The target is a dinitrogenase iron-molybdenum cofactor biosynthesis domain-containing protein from Bacteroidota.

Target sequence: MTKVAIPIEKDCLSTHFGLCSHYVVFTIEKSKVVEKVKVKPDFTAIEEFPQWLIGMGVTDVVTYKINPVLIPEFIKSKINVFVGTNQIAPDLLVADYINGKLKSNEEILNS

Starting nanobody, numbered sequentially along the chain: QVQLQESGGGLVQAGGSLRLSCAASGNINSNYNRGWYRQAPGKEREFVAAINSVGIAAYADSVKGRFTISRDNAKNTVYLQMNSLKPEDTAVYYCASYGIDYWGQGTQVTVSS

Co-folded model of the target and the binder:
Amino acid sequence: MTKVAIPIEKDCLSTHFGLCSHYVVFTIEKSKVVEKVKVKPDFTAIEEFPQWLIGMGVTDVVTYKINPVLIPEFIKSKINVFVGTNQIAPDLLVADYINGKLKSNEEILNS
Amino acid sequence: QVQLQESGGGLVQAGGSLRLSCAASGNINSNYNRGWYRQAPGKEREFVAAINSVGIAAYADSVKGRFTISRDNAKNTVYLQMNSLKPEDTAVYYCASYGIDYWGQGTQVTVSS
């Protein structure tokens, strides 16, 4: 079972993970979205995100920018992290994910 | 079908170095994290190191500063450079690709005192 978490601002991928209005979590089974839920953390401390994602069964994070201290923690938690993806509607990002077209852009990590 | 092939293990004295390799064949998703786990006799398999598609790595505390993970996307291969080896590093080392529930045969690393 695959669960993809995406930070959202103004109906599109947020610029920063952790600085967004909410998250959308897509559940994917057999290459189809079977559930889409909005969630919002009840904490502000950055170090709480790995446990929060693990608790929801999240397997993947798709974001633009992210505080780099989170990436190793997500890796240790067996969460794939995509960075620097297009800032478009989350449904389009998930479609790209399902079709194997979603690519990280490492250049965003240098800015 | 994806196959993971570990190599580079062996016998080495404490303080020595080894470099492990893991080549992947088939249509692997290059966006998945790649990593290494190890299992010593009588112990559970434990995380050693992993690296994401853009080169950011994470390490177990027991190996930080001594081990370095890297990947060569053109060769579809990940490497584990192991320096300052200790007898407690003795284990079978398994490579992994996140999202694939597969463990190969592993490669034995033995560190003598």

All structures and binding outcomes here are computed predictions, and none has been tested by experiment.

The first design changes the binder's asparagine 33 to threonine in CDR1 and serine 53 to alanine in CDR2. Asn33 hydrogen-bonds to the backbone of target Ile79 and, through its own backbone, to target Asn80, while Ser53 only grazes target Ser104. The pair is predicted to make the nanobody bind better and becomes the parent sequence. Thr33 gives up the Ile79 bond but adds another to Asn80 and packs against target Ile75, while Ala53 makes no lasting contact. Threonine's hydroxyl and methyl plausibly suit this partly polar, partly greasy spot, though this design cannot separate the two mutations.

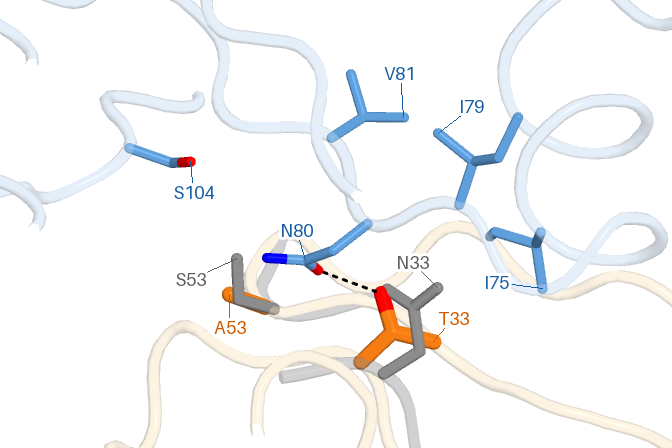
Asparagine 33 to threonine and serine 53 to alanine with target Ile75, Ile79, Asn80, Val81 and Ser104; old side chains are gray, new ones orange and target residues blue. Here and below, any dashes link polar atoms that lie close in one sampled model; only those that persist from model to model count as bonds in the text.

Next come asparagine 31 to glutamate in CDR1 and glycine 99 to aspartate in CDR3. Asn31 lies against target Phe82 and Lys103, and Gly99 brushes target Thr2, Asp60 and Tyr97. Together they appear to favor binding in the model, and both are carried forward. Glu31 packs on Lys103 and hydrogen-bonds to the backbone of target Ser104, while Asp99 has no steady partner. A negative charge near the lysine may help, although no salt bridge forms there and the binder's Asp101 loses one with target Lys78.

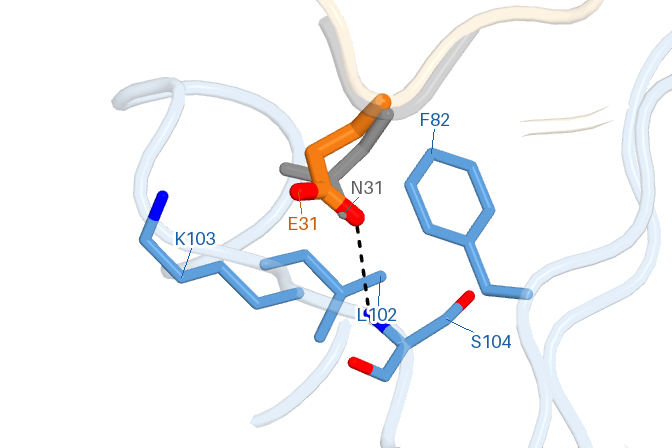
Asparagine 31 to glutamate, with target Phe82, Leu102, Lys103 and Ser104.

The following design returns threonine 33 to asparagine, replacing the residue that touches target Ile75 and Asn80. Relative to the parent sequence, predicted binding deteriorates sharply, so threonine stays. Asn33 regains the backbone bond to target Ile79 but leaves Ile75, and the binder's Phe47 and Tyr98 also lose their packing there. This single mutation shows that Thr33 matters, probably by helping the binder close around Ile75.

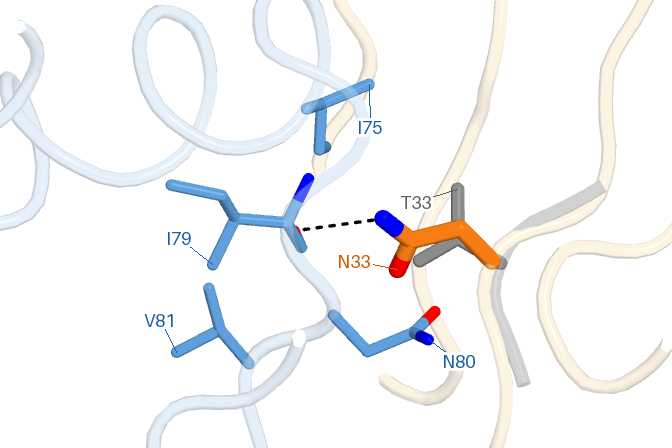
Threonine 33 to asparagine, with target Ile75, Ile79, Asn80 and Val81.

Arginine 34 to methionine alters a CDR1 residue with no steady target contact. It is worth a look because it impairs predicted binding, and it is dropped. Met34 does not engage the target either, so the contacts offer no explanation.

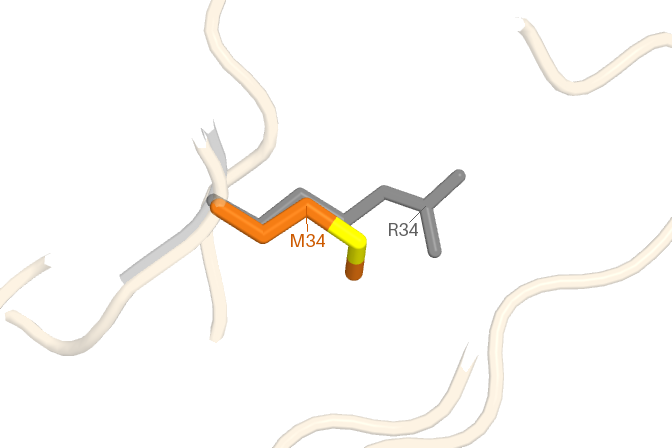
Arginine 34 to methionine, with no target residue near enough to draw.

Consider glutamate 31 to asparagine together with threonine 33 to asparagine. Glu31 meets target Lys103 and Ser104, and Thr33 meets target Ile75 and Asn80. Predicted affinity is greatly lowered, and the parent sequence stands. Asn31 picks up target Phe82 and the backbone of Leu102, but the binder's residues 33 and 98 again lose their packing on Ile75. Asn33 alone was already very costly, so little can be concluded about position 31.

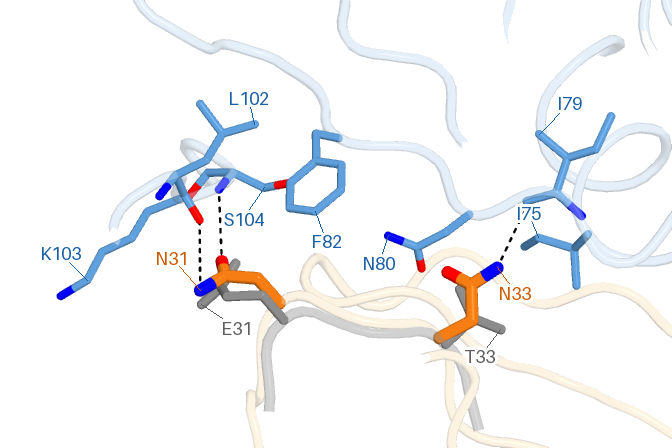
Glutamate 31 and threonine 33 to asparagine, with target Ile75, Ile79, Asn80, Phe82, Leu102, Lys103 and Ser104.

In CDR2, asparagine 52 to alanine shortens a side chain that lightly touches target Ile71, Ile75 and Val81. The mutation makes the nanobody bind better in the prediction and joins the parent sequence. Ala52 still only skims the two isoleucines. The likely benefit is the removal of a polar amide that had no hydrogen-bond partner on this hydrophobic patch.

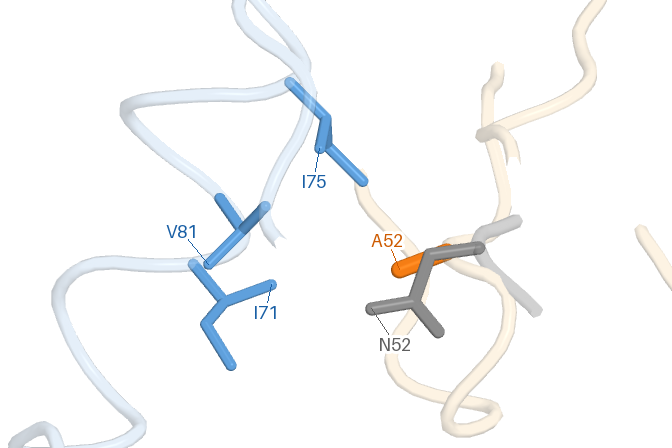
Asparagine 52 to alanine, with target Ile71, Ile75 and Val81.

Tyrosine 98 to serine replaces a CDR3 residue that hydrogen-bonds to the backbone of target Ile75 and packs against Ile75, Lys78, Ile79 and Asn80. Taken on its own, it appears to strongly disfavor binding in the model and is set aside. Ser98 makes just a hydrogen bond to Asn80. Serine keeps a hydroxyl, but evidently lacks the ring needed to cover this surface and reach Ile75.

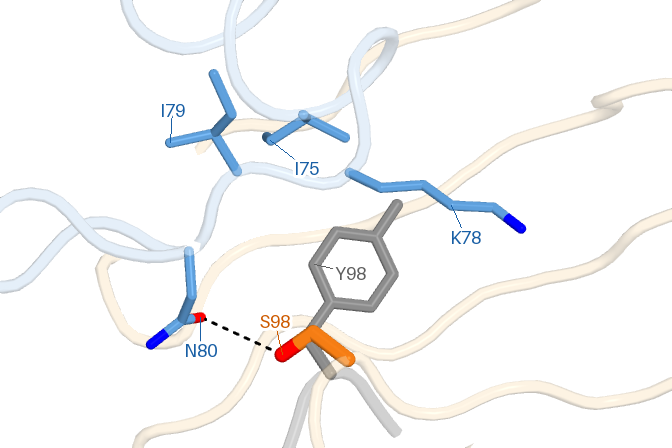
Tyrosine 98 to serine, with target Ile75, Lys78, Ile79 and Asn80.

Another design pairs valine 54 to methionine in CDR2 with tyrosine 98 to leucine. Val54 rests on target Glu106 and Leu109, and Tyr98 spans target Ile75 and Lys78 through Asn80. Computed binding deteriorates steeply, and neither mutation is kept. Met54 additionally reaches target Val83, whereas Leu98 retains only Lys78 and Asn80. Given the serine result, losing the tyrosine is the likelier cause, but methionine's share is unknown.

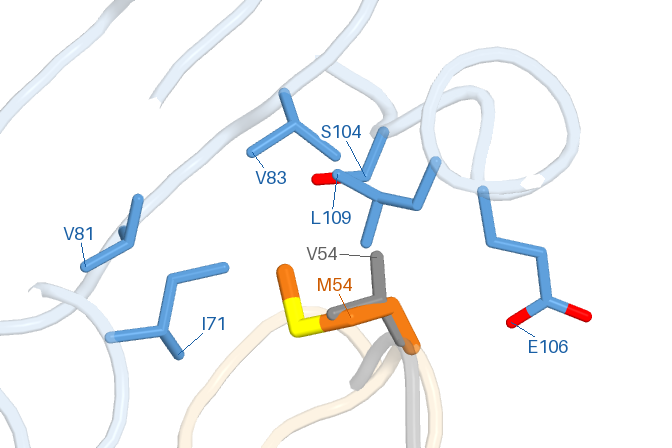
Valine 54 to methionine, with target Ile71, Val81, Val83, Ser104, Glu106 and Leu109.

Tyrosine 32 to arginine in CDR1 comes with valine 54 to lysine. Tyr32 packs on target Asn80 and Phe82, and Val54 on target Glu106 and Leu109. The pair is notable because it severely impairs predicted binding, and it is discarded. The model finds no reliable placement for this binder, so there are no new contacts to read. Long, charged side chains may fit poorly beside Phe82 and Leu109, even with acidic residues nearby, but either mutation could be responsible.

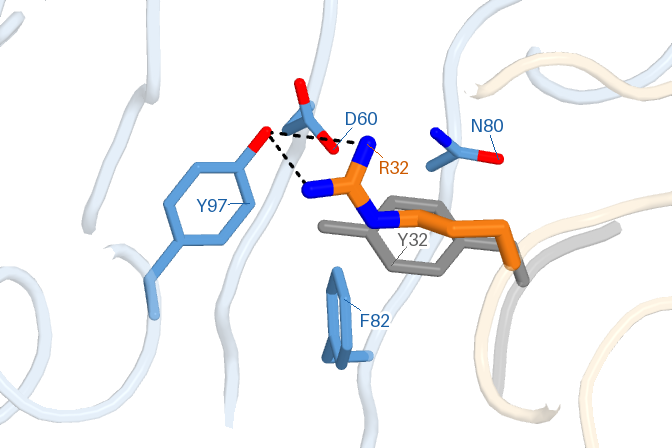
Tyrosine 32 to arginine, with target Asp60, Asn80, Phe82 and Tyr97.

Now consider tyrosine 32 to serine with isoleucine 56 to leucine in CDR2. Tyr32 covers target Asn80 and Phe82, while Ile56 sits on helical target residues Ile71 and Pro72. Predicted affinity is neither clearly raised nor lowered, and the parent sequence is retained. Ser32 replaces ring packing with a hydrogen bond to Asn80, and Leu56 keeps Ile71 while trading Pro72 for target Leu109. Both positions seem to have some latitude, unless a gain at one hides a loss at the other.

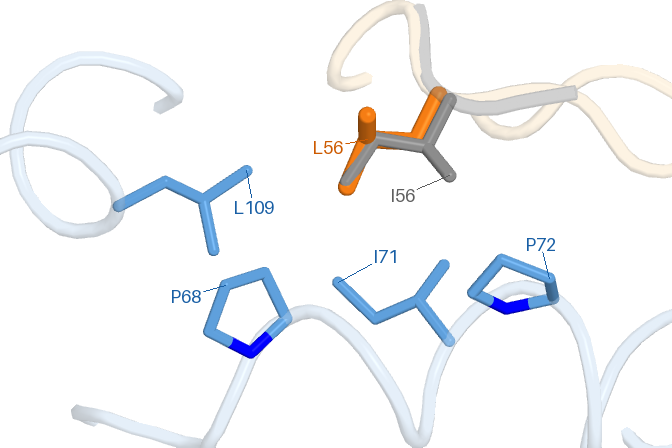
Isoleucine 56 to leucine, with target Pro68, Ile71, Pro72 and Leu109.

Isoleucine 51 to tryptophan enlarges a CDR2 residue that only grazes target Ile75. It makes the modelled binder bind much worse and is not adopted. Trp51 finds no steady target contact, and the binder's Ala58 loses its packing on target Lys76. The bulky ring may disturb the way CDR2 is presented.

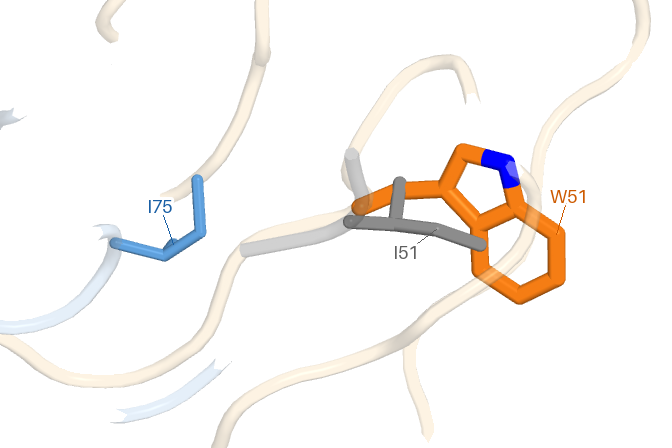
Isoleucine 51 to tryptophan, with target Ile75.

Glutamate 31 to serine is combined with tyrosine 98 to isoleucine. In the current parent sequence, Glu31 contacts target Phe82, Lys103 and Ser104, and Tyr98 holds target Ile75 and Lys78 through Asn80. Together they appear to disfavor predicted binding heavily, and both are dropped. Ser31 keeps Phe82 and Ser104 and gains a backbone bond to Asn80, but leaves Lys103. Ile98 preserves much of the packing yet misses Ile75, suggesting that hydrophobic bulk cannot stand in for tyrosine, though Ser31 may contribute.

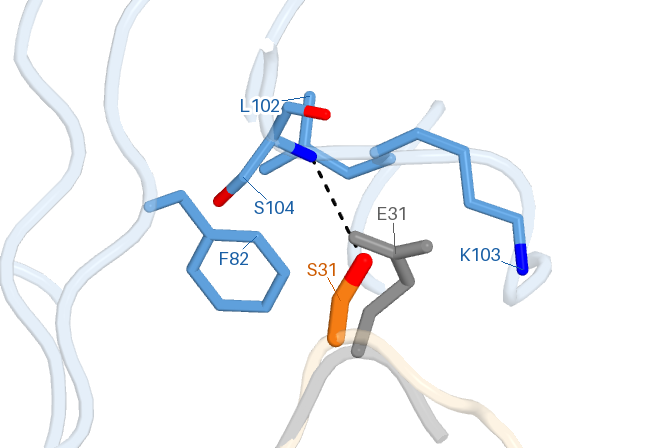
Glutamate 31 to serine, with target Phe82, Leu102, Lys103 and Ser104.

The next design carries glutamate 31 to tryptophan and, in CDR2, alanine 50 to methionine. Glu31 lies against target Phe82 and Lys103 and bonds to the Ser104 backbone, while Ala50 packs on target Ile75. Predicted binding deteriorates greatly, leaving the parent sequence unchanged. Trp31 touches the same residues without the hydrogen bond, and Met50 still meets Ile75. The lost bond and charge, or crowding at Ile75, could each account for the decline.

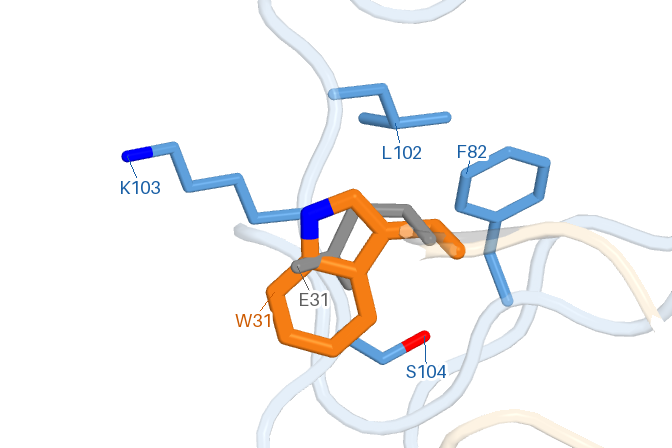
Glutamate 31 to tryptophan, with target Phe82, Leu102, Lys103 and Ser104.

Tyrosine 32 to alanine and tyrosine 98 to glutamate remove the rings that flank target Asn80, one also touching Phe82 and the other Ile75, Lys78 and Ile79. This design deserves a look because it badly impairs computed binding, and it goes no further. No dependable bound structure emerges. Losing Tyr98 may be enough to explain this, although Ala32 cannot be cleared.

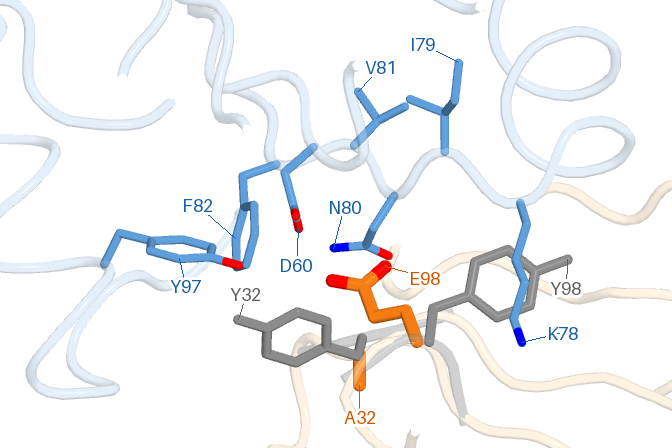
Tyrosine 98 to glutamate and tyrosine 32 to alanine, overlaid on the parent sequence's pose, with target Asp60, Lys78, Ile79, Asn80, Val81, Phe82 and Tyr97.

Consider tyrosine 98 to aspartate alone, which puts an acid where the ring meets target Ile75, Lys78, Ile79 and Asn80. Expected affinity is lowered substantially, so tyrosine remains. Asp98 merely brushes Lys78 and Ile79 and forms no salt bridge. A nearby opposite charge apparently cannot replace the tyrosine's packing and hydrogen bond.

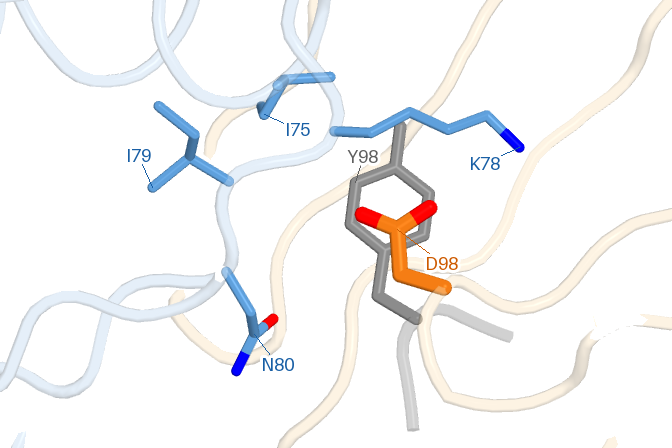
Tyrosine 98 to aspartate, with target Ile75, Lys78, Ile79 and Asn80.

Isoleucine 51 to leucine reshapes the CDR2 side chain at the fringe of target Ile75. It is predicted to make the nanobody bind better and enters the parent sequence. Leu51 is just as peripheral, but the binder's Ala52 now packs on Ile75. That contact also appears in several poorer designs, so it is not a full explanation. Leucine may simply support the loop well, without tryptophan's bulk.

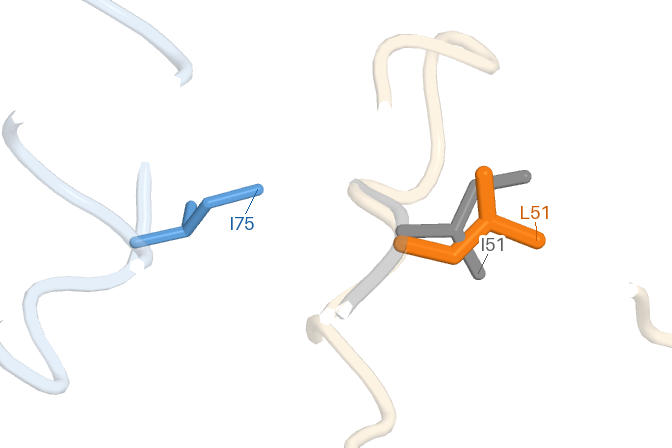
Isoleucine 51 to leucine, with target Ile75.

Glutamate 31 to methionine removes the charge from a residue that packs on target Lys103 and bonds to the backbone of target Ser104. By itself, it appears to disfavor binding in the model and is not kept. Met31 packs on target Phe82, Lys103 and Ser104 and makes a backbone bond to Asn80, but the Ser104 hydrogen bond is gone. That bond, or the charge beside Lys103, seems to be worth more than extra packing.

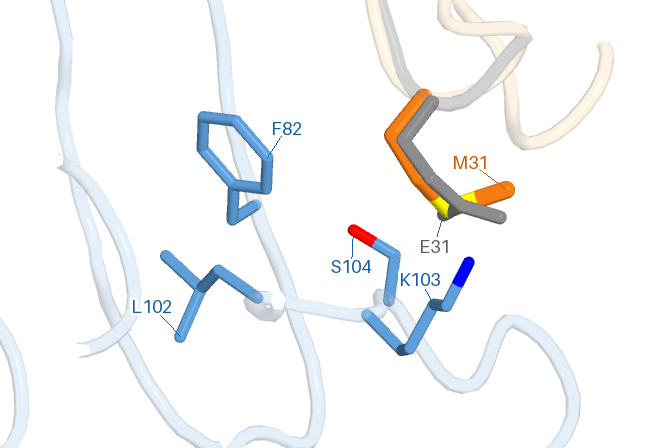
Glutamate 31 to methionine, with target Phe82, Leu102, Lys103 and Ser104.

The best design overall carries Glu31, Thr33, Leu51, Ala52, Ala53 and Asp99. It is predicted to bind far better than the starting nanobody, with a confidently modelled interface.

Final sequence: QVQLQESGGGLVQAGGSLRLSCAASGNINSEYTRGWYRQAPGKEREFVAALAAVGIAAYADSVKGRFTISRDNAKNTVYLQMNSLKPEDTAVYYCASYDIDYWGQGTQVTVSS

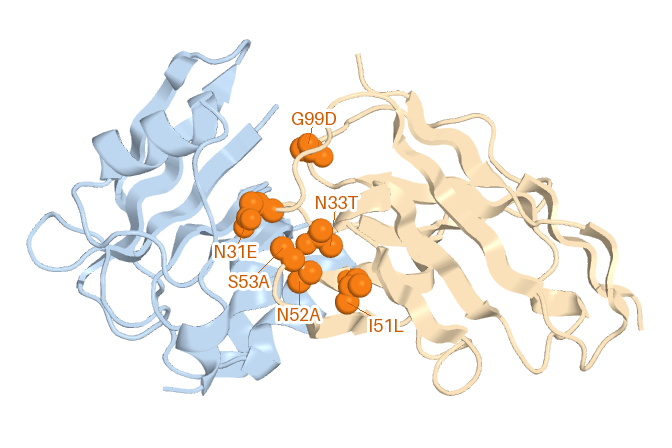
The whole final complex, with the target pale blue, the binder pale orange and side chains that differ from the start as orange spheres.

The predictions favor a binder that closes around target Ile75 and Asn80. Binder Tyr98 supplies a broad ring and a hydrogen bond to the Ile75 backbone, and every design that replaces it fares far worse. Binder Thr33 bridges both target residues, packing on one and hydrogen-bonding to the other. In CDR2, small nonpolar residues line Ile75, with alanine preferred to asparagine at 52 and leucine to isoleucine at 51, while Val54 and Ile56 cover target Leu109, Ile71 and Pro72. At the edge, binder Glu31 suits target Lys103 and Ser104, and position 32 appears to accept tyrosine or, alongside Leu56, serine. Binder Ala53 and Asp99 arrive only in pairs, so their value is unproven.

The predictions argue against replacing the binder's Tyr98 and against asparagine at 33, tryptophan at 51, or methionine at 31 or 34. They also warn against combining positive charges at 32 and 54, or large side chains at 31 and 50.